The target is the PTS system fructose IIA component from Erysipelothrix, possibly one domain of it.

Target sequence: MIGIIVTGHGRFAEGLSSSVELIAGAQPQYKSVLFLEESGPEKLSSDLKEAIAEVNTGEGVLVFTDLKGGTPFKESVMIAMNHTDVHVLAGTNLPMLLEASLMRLSEPAIYDFAKSLAETGASQVELFEMPEAEEASDDFSDGI

Starting binder: NKRRYLRDIRVAIRLLRSQLRGLGSSEAEARREVEEAISELERLLDELRRVGDDEEEAFRIYMRALEVYSRGSNAFRAVIRARQ

The predicted pose of the binder on its target:
Amino acid sequence: MIGIIVTGHGRFAEGLSSSVELIAGAQPQYKSVLFLEESGPEKLSSDLKEAIAEVNTGEGVLVFTDLKGGTPFKESVMIAMNHTDVHVLAGTNLPMLLEASLMRLSEPAIYDFAKSLAETGASQVELFEMPEAEEASDDFSDGI
Amino acid sequence: NKRRYLRDIRVAIRLLRSQLRGLGSSEAEARREVEEAISELERLLDELRRVGDDEEEAFRIYMRALEVYSRGSNAFRAVIRARQ
């Protein structure tokens, strides 16, 4: 099945992956790669290459990153440029990872799957708005 | 196996319920499609619970559940695309 890598600044990957495990259980072909302050981009690149090789069984890998344009994103894109079966998402949230974990068995087209996951993630980002209150009643008693 | 399939179907139901909350009353057709998918997933979950050690039947129920999820989620995404 399609492999999953989660990477981001600090413990981003660890935090999201703990929620995935709580809700969806242990995931096969799934690795977290941390970008800690004491780590450099060289170590991050090496860890990403190792993790990608570990989870790729021939159906490709989705790499989920935090900030678009951040170091985890840039290092992942650099690797993906040399591998047609590696695709990178940014702005990762929990709905994206849950849907990825659920649907990766049935999705043969990894690029279209990645596009669908980005749509799901974006759709779940919202500001709560109070529902428009129905008029409870008009007071038609004009002092009757 | 069956334990994994049961868990995944429950995740699918949670995801569709979350998507359903994102649809307004003016999007009645999409709401009905998502609600229908949730109801069918609930039926498939019950059917899977009743499957004994027949692994082939359990897998068939699971694959059908993924198809039902995809249908509901696609109806939701179609509305999201139309808003843009």

The structures and binding outcomes below are all computed; none has been measured.

Problem 1. I'd be very thankful if you could tell me whether the Gly22Ser mutant is predicted to lose or gain affinity relative to the best design so far, which here is the starting binder.

Solution. It is predicted to gain affinity, and it is carried forward. Residue 22 lies near the end of the binder's helix 1. Glycine has no steady contact with the target there, while serine lightly touches the target's Ser123, Gln124 and Glu126. The small polar side chain probably suits these mostly polar neighbors, though such light contacts explain the gain only in part.

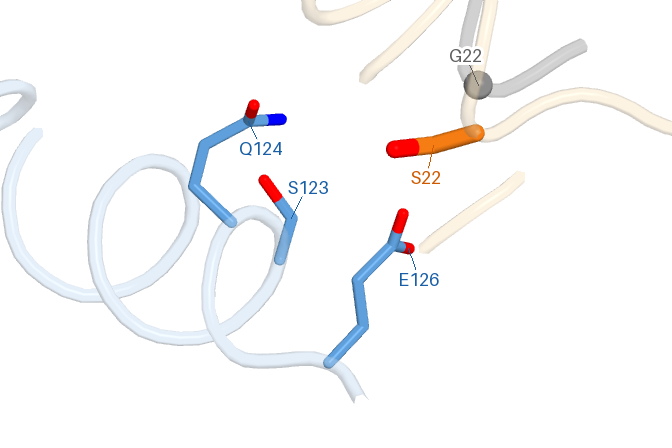
Close-up of Gly22Ser, with the old side chain in gray, the new one in orange and the target's Ser123, Gln124 and Glu126 in blue. Each close-up shows one of several predicted models, with close polar atoms joined by dashes; the text goes by what most predictions agree on, which may be fewer bonds.

Problem 2. Would swapping the best design so far for the Leu66Tyr, Ile80His mutant improve the predicted hit against the target?

Solution. No, it is a large predicted setback, and the best design so far stays. Both residues are on the binder's helix 3. Leu66 rests against the target's Leu102; Tyr66 hydrogen-bonds to that residue's backbone and leans on Leu105 and Ser106. At position 80, histidine still touches the target's Ser123, as isoleucine did. These contacts don't explain so large a loss, and the two mutations can't be separated.

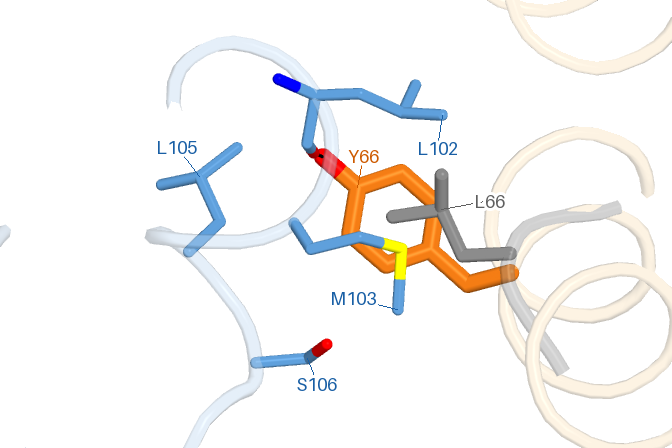
Close-up of Leu66Tyr beside the target's Leu102, Met103, Leu105 and Ser106.

Problem 3. Say what Arg31Lys is predicted to do to the interaction with the target.

Solution. Nothing notable; the interaction is predicted to hold, and the best design so far stays. Arg31, on the binder's helix 2, forms a salt bridge with the target's Asp139. Lysine keeps the positive charge but makes no steady contact. The salt bridge therefore seems to contribute little.

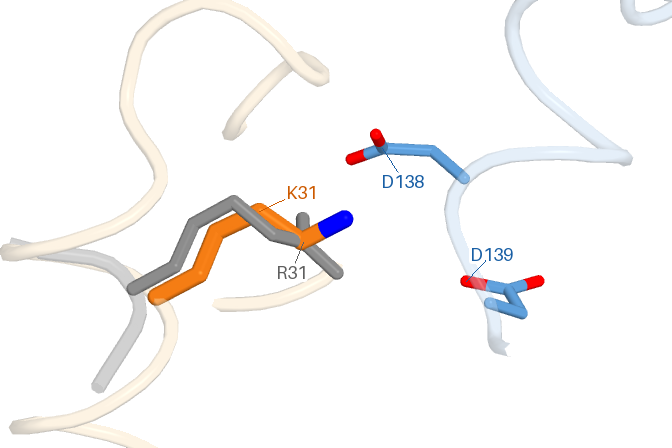
Close-up of Arg31Lys near the target's Asp138 and Asp139.

Problem 4. True or false: Ala12Leu with Leu66Asn is predicted to make the binder a weaker binder of the target.

Solution. True, it is predicted to become much weaker, and the best design so far stays. Ala12, on helix 1, lightly touches the target's Leu102, and Leu66, on helix 3, rests on the same residue. With both mutated, the model finds no dependable placement for the binder. Asparagine is a polar replacement beside an apolar leucine and leucine is bulkier than alanine, so either could be to blame.

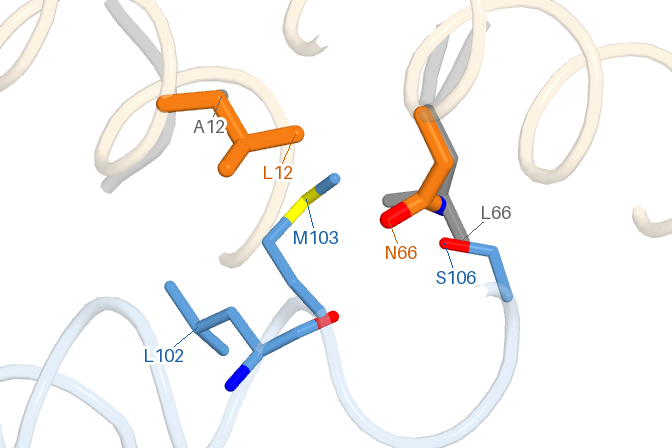
Close-up of Leu66Asn and Ala12Leu near the target's Leu102, Met103 and Ser106.

Problem 5. Is the Gln19Gly mutant predicted to lose or gain affinity relative to the best design so far?

Solution. It is predicted to lose a great deal, and the best design so far stays. Gln19, on the binder's helix 1, lightly touches the target's Glu99, Thr120 and Gln124. Glycine has no side chain to reach them, and the predicted binding mode is no longer reliable. Since the lost contacts are light, the damage may come partly from glycine's tendency to loosen a helix.

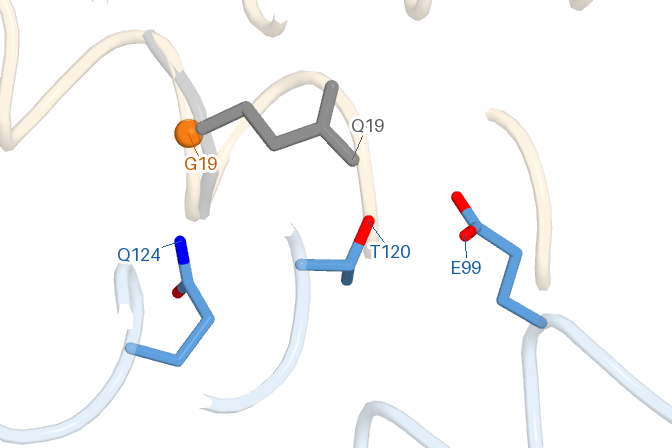
Close-up of Gln19Gly, laid onto the earlier design's pose, with the target's Glu99, Thr120 and Gln124.

Problem 6. Would swapping the best design so far for the Ser18Glu mutant give a better predicted hit?

Solution. No, a large predicted setback; the best design so far stays. Ser18, on the binder's helix 1, hydrogen-bonds to the target's Gln124. With glutamate, the binder no longer has a trustworthy predicted position on the target. Glutamate is polar too, so its larger size or its negative charge is the likelier problem.

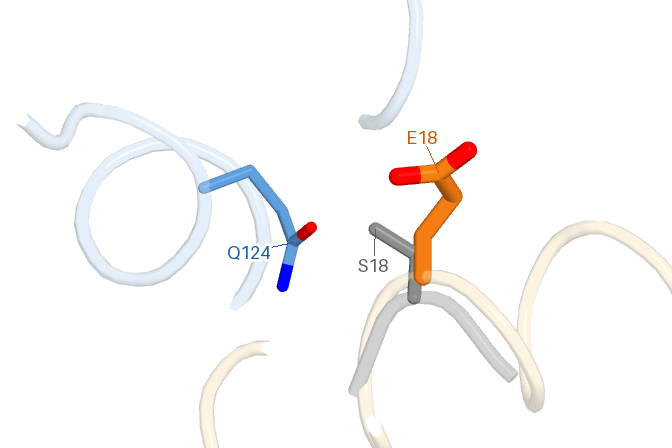
Close-up of Ser18Glu beside the target's Gln124.

Problem 7. Say what Val11Arg, Gln19Arg and Tyr69Asp together are predicted to do to the interaction with the target.

Solution. They are predicted to loosen it severely, and the best design so far stays. On helix 1, Val11 sits against the target's Ile23 and Ala24, and Gln19 lightly touches Glu99, Thr120 and Gln124. On helix 3, Tyr69 hydrogen-bonds to the target's Glu99 and covers Leu102 and Met103. The mutant has no settled placement. Aspartate would put a negative charge near Glu99, a plausible contributor, but the three mutations can't be told apart.

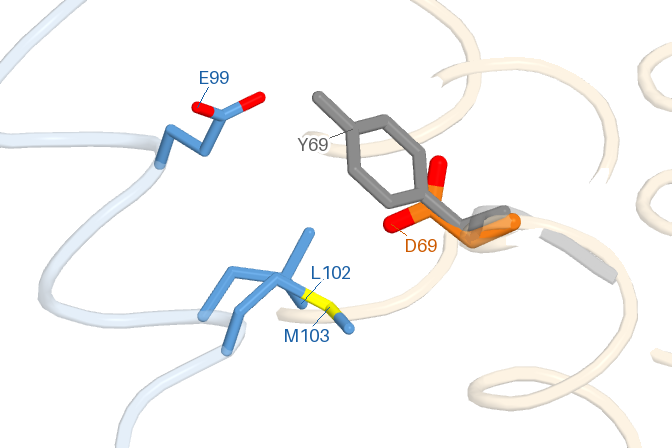
Close-up of Tyr69Asp, laid onto the earlier design's pose, with the target's Glu99, Leu102 and Met103.

Problem 8. True or false: Arg7Asp with Arg17Lys is predicted to make the binder a weaker binder of the target.

Solution. True, much weaker by prediction; the best design so far stays. Both residues are on the binder's helix 1. Arg7 lies along the target's Ala24 and Gly25, and Arg17 lightly touches Asp142. The model can't place this mutant with any assurance. Arg7Asp is the more drastic mutation, as it shortens the side chain and reverses its charge, whereas lysine stays positive. That makes it the likelier cause, though not a proven one.

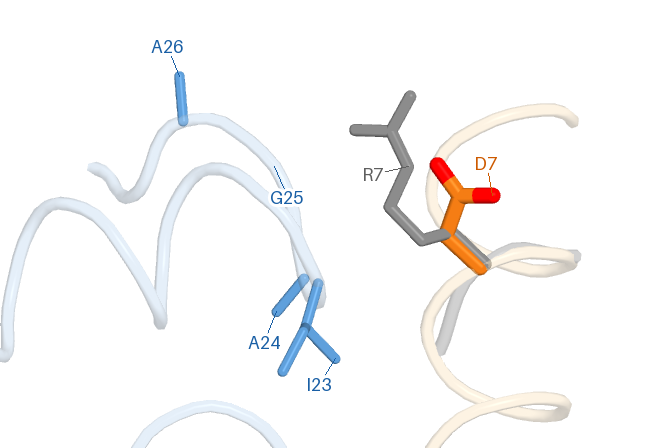
Close-up of Arg7Asp, laid onto the earlier design's pose, with the target's Ile23, Ala24, Gly25 and Ala26.

Problem 9. Is the Leu15Ser, Tyr69Ser, Arg81Gln mutant predicted to lose or gain affinity relative to the best design so far?

Solution. It is predicted to lose affinity heavily, and the best design so far stays. Leu15, on helix 1, rests on the target's Leu98 and Glu99. On helix 3, Tyr69 covers Glu99, Leu102 and Met103, and Arg81 forms a salt bridge with Glu119. The mutant's binding mode can't be predicted reliably. The mutations remove apolar surface, an aromatic ring and a positive charge together, so the loss probably has several sources.

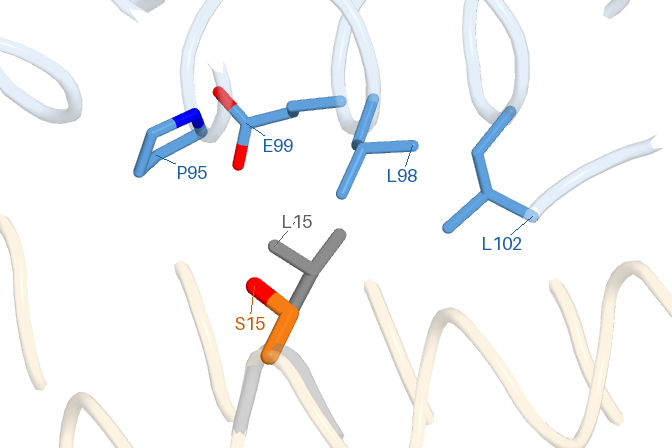
Close-up of Leu15Ser, laid onto the earlier design's pose, with the target's Pro95, Leu98, Glu99 and Leu102.

Problem 10. Would the Ser18Ala, Ser70Asn mutant be a predicted improvement on the best design so far?

Solution. No, a large predicted setback; the best design so far stays. Ser18, on helix 1, hydrogen-bonds to the target's Gln124, and Ser70, on helix 3, lightly touches Met103. No convincing pose remains. Alanine is small like serine but can't form the side-chain hydrogen bond, which may matter here, although Ser70Asn could share the blame.

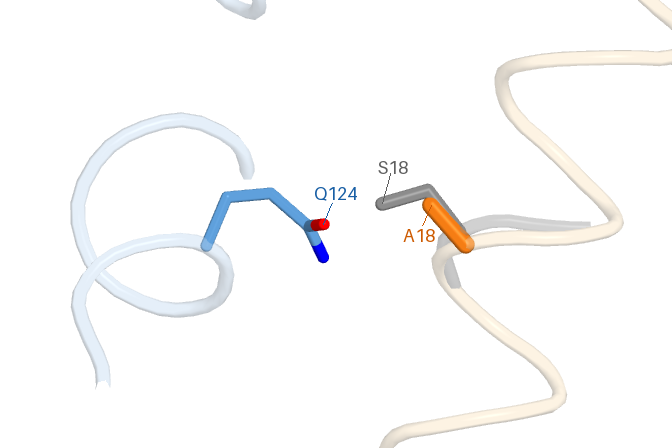
Close-up of Ser18Ala, laid onto the earlier design's pose, with the target's Gln124.

Problem 11. Say what Asp8Met, Leu15Tyr and Phe76Met are predicted to do to the interaction with the target.

Solution. Together they are predicted to loosen it greatly, and the best design so far stays. On helix 1, Asp8 touches the target's Leu102 and Leu15 rests on Leu98 and Glu99; on helix 3, Phe76 lies against Ser123. All three replacements are largely apolar, yet the model loses its grip on how the binder sits. The contacts don't show which mutation is responsible.

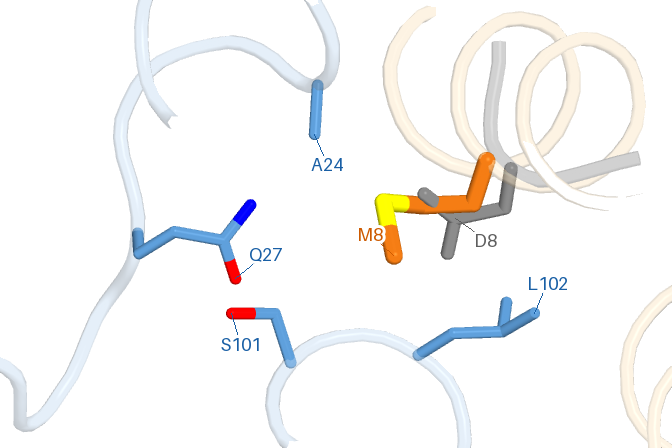
Close-up of Asp8Met near the target's Ala24, Gln27, Ser101 and Leu102.

Problem 12. True or false: Asp8Tyr with Arg31Tyr is predicted to make the binder a weaker binder of the target.

Solution. False; its predicted binding barely shifts, and the best design so far stays. On helix 1, Tyr8 keeps the contact with the target's Leu102, adds one with Ala24 and hydrogen-bonds to Gln27. On helix 2, Tyr31 gives up the salt bridge with the target's Asp139, a loss that also cost little with lysine. The new contacts at position 8 bring no visible net benefit.

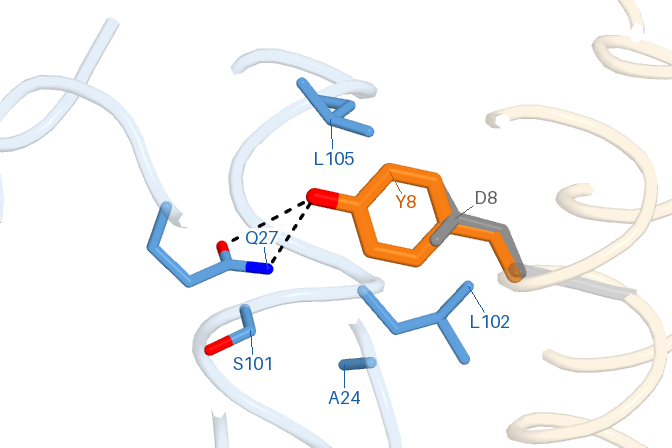
Close-up of Asp8Tyr with the target's Ala24, Gln27, Ser101, Leu102 and Leu105.

Problem 13. Is the Ala12Gly, Arg21His, Tyr69Glu mutant predicted to lose or gain affinity relative to the best design so far?

Solution. It is predicted to lose affinity by a wide margin, and the best design so far stays. On helix 1, Ala12 lightly touches the target's Leu102 and Arg21 lightly touches Ile144; on helix 3, Tyr69 holds Glu99, Leu102 and Met103. The mutant has no dependable pose. Glutamate at position 69 would again bring a negative charge toward Glu99, a likely but unisolated contributor.

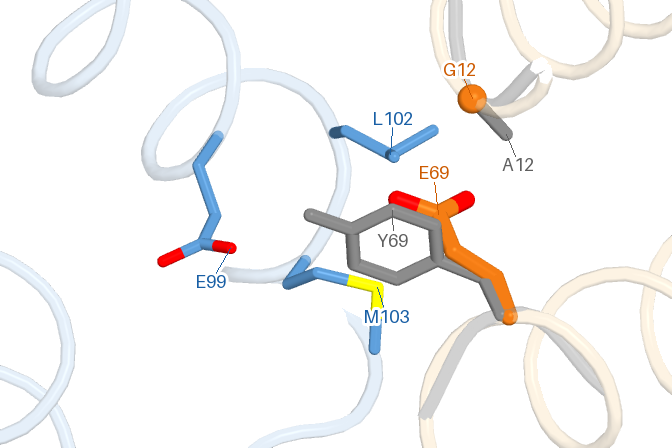
Close-up of Tyr69Glu and Ala12Gly, laid onto the earlier design's pose, with the target's Glu99, Leu102 and Met103.

Problem 14. Would swapping the best design so far for the Ser18Phe mutant improve the predicted hit?

Solution. No, another large predicted setback; the best design so far stays. Phenylalanine replaces the helix 1 serine that hydrogen-bonds to the target's Gln124, and the predicted placement becomes unreliable. Phenylalanine is both much larger than serine and unable to form that side-chain hydrogen bond, so either trait may be at fault.

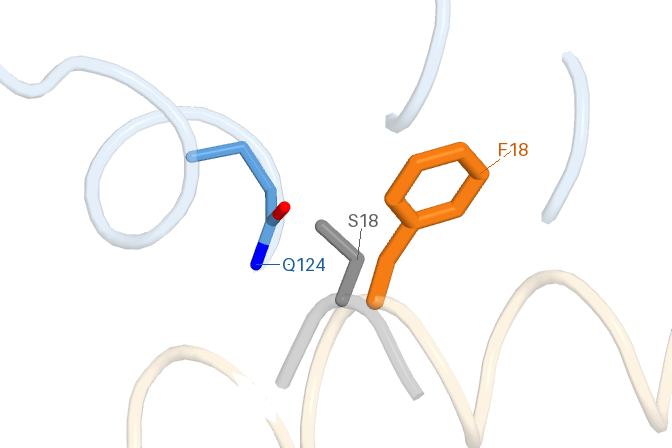
Close-up of Ser18Phe beside the target's Gln124.

Problem 15. Say what Ile80Trp is predicted to do to the interaction with the target.

Solution. It is predicted to tighten it by a large margin, and this mutant becomes the best design so far. Ile80, on the binder's helix 3, touches only the target's Ser123. Tryptophan keeps that contact and also covers Glu119 and Ala122. The larger aromatic surface probably accounts for the gain, and as the only mutation it earns the credit.

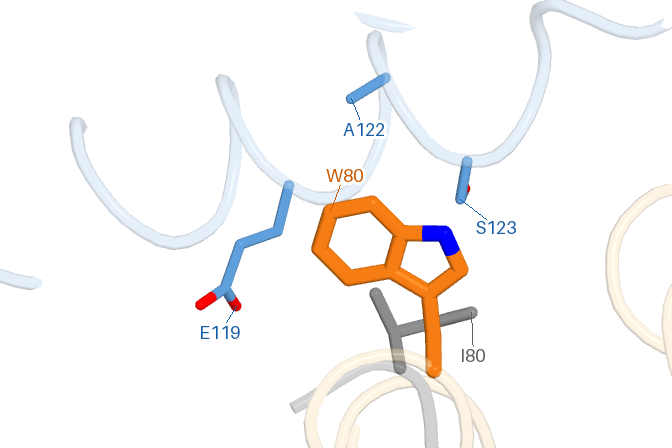
Close-up of Ile80Trp with the target's Glu119, Ala122 and Ser123.

Problem 16. True or false: Leu15Asn, Arg21Lys and Arg81Tyr are predicted to make the binder a weaker binder of the target.

Solution. True, far weaker by prediction; the best design so far stays. On helix 1, Leu15 rests on the target's Leu98 and Glu99, and Arg21 on Phe140. On helix 3, Arg81 forms a salt bridge with Glu119. The mutant can't be placed with certainty. Asparagine is polar where leucine was apolar, and tyrosine lacks arginine's positive charge; either could hurt, and the trial doesn't separate them.

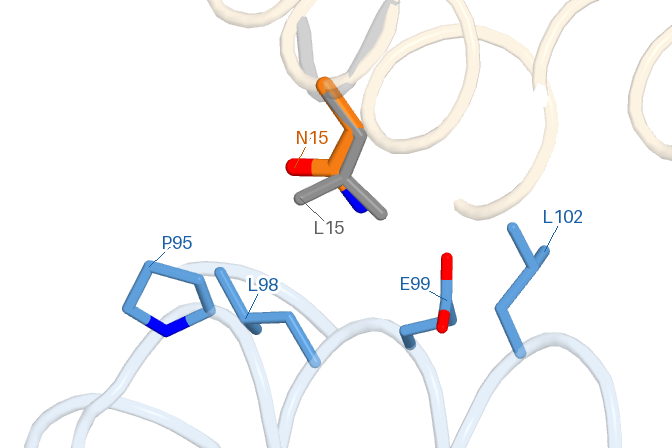
Close-up of Leu15Asn, laid onto the earlier design's pose, with the target's Pro95, Leu98, Glu99 and Leu102.

Problem 17. Is the Asp8Met, Gln19Phe mutant predicted to lose or gain affinity relative to the best design so far?

Solution. It is predicted to gain affinity, and it becomes the best design so far. Both mutations are on helix 1. Met8 keeps the target's Leu102 and adds Ala24 and Ser101, while Phe19 turns light contacts into firmer ones with Thr120 and Gln124. Elsewhere, the binder's Leu15 now reaches Pro95, Leu66 reaches Leu105, and Arg81 lies against Glu119. Added apolar surface probably helps, but the credit is shared.

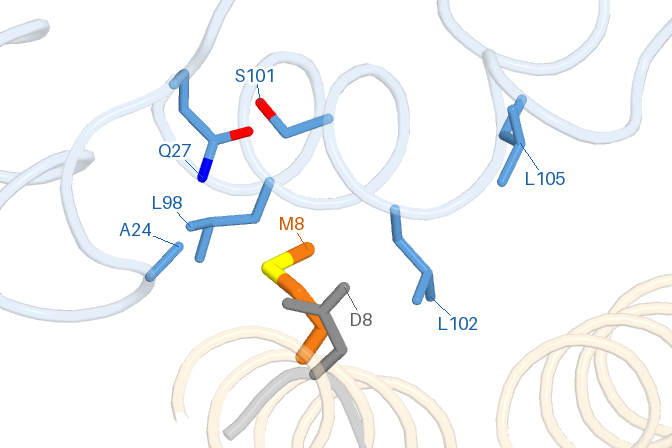
Close-up of Asp8Met with the target's Ala24, Gln27, Leu98, Ser101, Leu102 and Leu105.

Problem 18. Would the Arg14Leu, Tyr62Phe, Arg77Lys mutant be a predicted improvement on the best design so far?

Solution. Yes, an improvement by prediction, and it is carried forward. On helix 1, Leu14 touches the target's Ile23 as lightly as arginine did. On helix 3, Phe62 keeps tyrosine's contact with Leu105. Lys77 keeps the salt bridge with Glu99 and the hydrogen bond to Thr120, gains hydrogen bonds to Ser116, and trades its salt bridge with Glu119 for simple contact. Keeping the positive charge at 77 probably matters, but no one mutation can claim the gain.

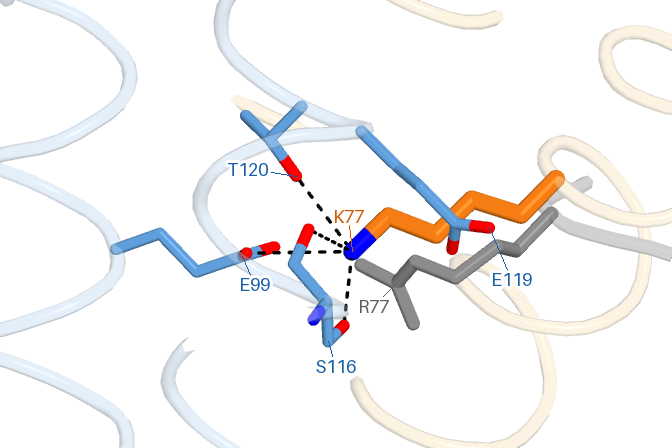
Close-up of Arg77Lys with the target's Glu99, Ser116, Glu119 and Thr120.

Problem 19. Say what Arg4Leu with Phe76Gln is predicted to do to the interaction with the target.

Solution. Nothing notable; the interaction is predicted to hold, and the best design so far stays. On helix 1, Leu4 loses arginine's light contacts with the target's Gln27, Pro28 and Leu105. On helix 3, Gln76 replaces phenylalanine's contact with Ser123 by a hydrogen bond. The binder's Ser22 and Ser73 gain hydrogen bonds to Gln124 and Glu99, while Arg81 no longer lies against Glu119. These gains and losses appear to cancel.

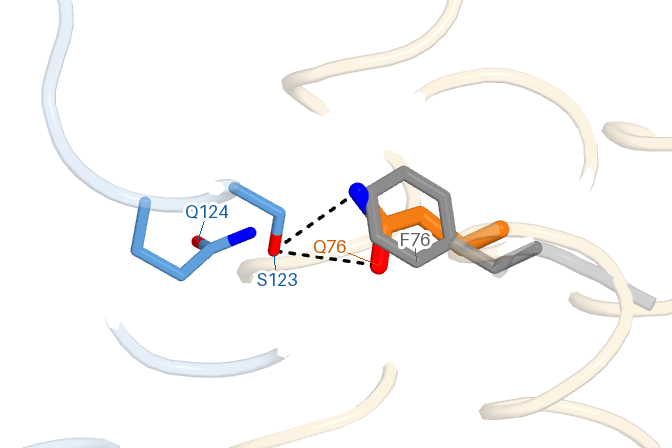
Close-up of Phe76Gln with the target's Ser123 and Gln124.

The best design overall is the Arg14Leu, Tyr62Phe, Arg77Lys mutant, which also carries Gly22Ser, Ile80Trp, Asp8Met and Gln19Phe, and is predicted to bind far better than the starting binder: NKRRYLRMIRVAILLLRSFLRSLGSSEAEARREVEEAISELERLLDELRRVGDDEEEAFRIFMRALEVYSRGSNAFKAVWRARQ

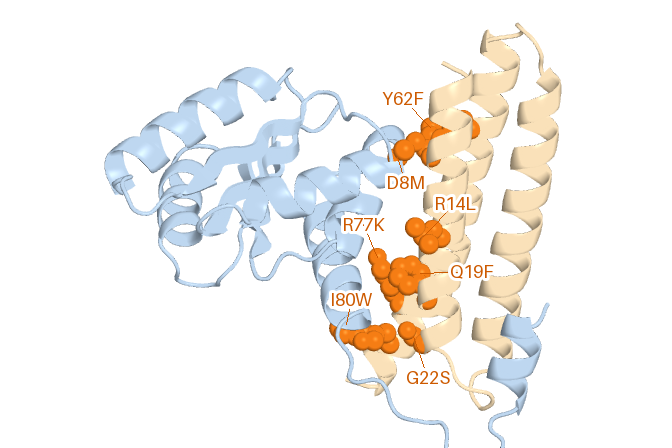
The whole final complex, with the target in pale blue, the binder in pale orange and the side chains that differ from the start as orange spheres.

What does this target want from a binder? The predictions favor two helices, 1 and 3, that lay apolar and aromatic side chains on the target and place positive charges by its acids. The clearest lesson is at position 80, where a broad aromatic tryptophan covers Glu119, Ala122 and Ser123. Position 18 is the strictest: serine is favored, and glutamate and phenylalanine each fail alone. Position 19 needs a real side chain; glycine fails alone, while phenylalanine does well alongside Asp8Met. Position 8 accepts methionine or tyrosine, at least in some combinations, and serine is favored over glycine at 22.

Other lessons are less certain, because the mutations came in groups. The safer course is to keep leucine at 15 and 66, alanine at 12, valine at 11 and tyrosine at 69, where acids would face Glu99. A positive charge looks worth keeping at 7, at 77 near Glu99 and Glu119, and at 81 near Glu119. The salt bridge from position 31 to Asp139 seems dispensable. What to avoid, then, is bulk or charge at 18, glycine at 19, and polar or acidic replacements in the apolar patch around Leu98, Leu102 and Met103.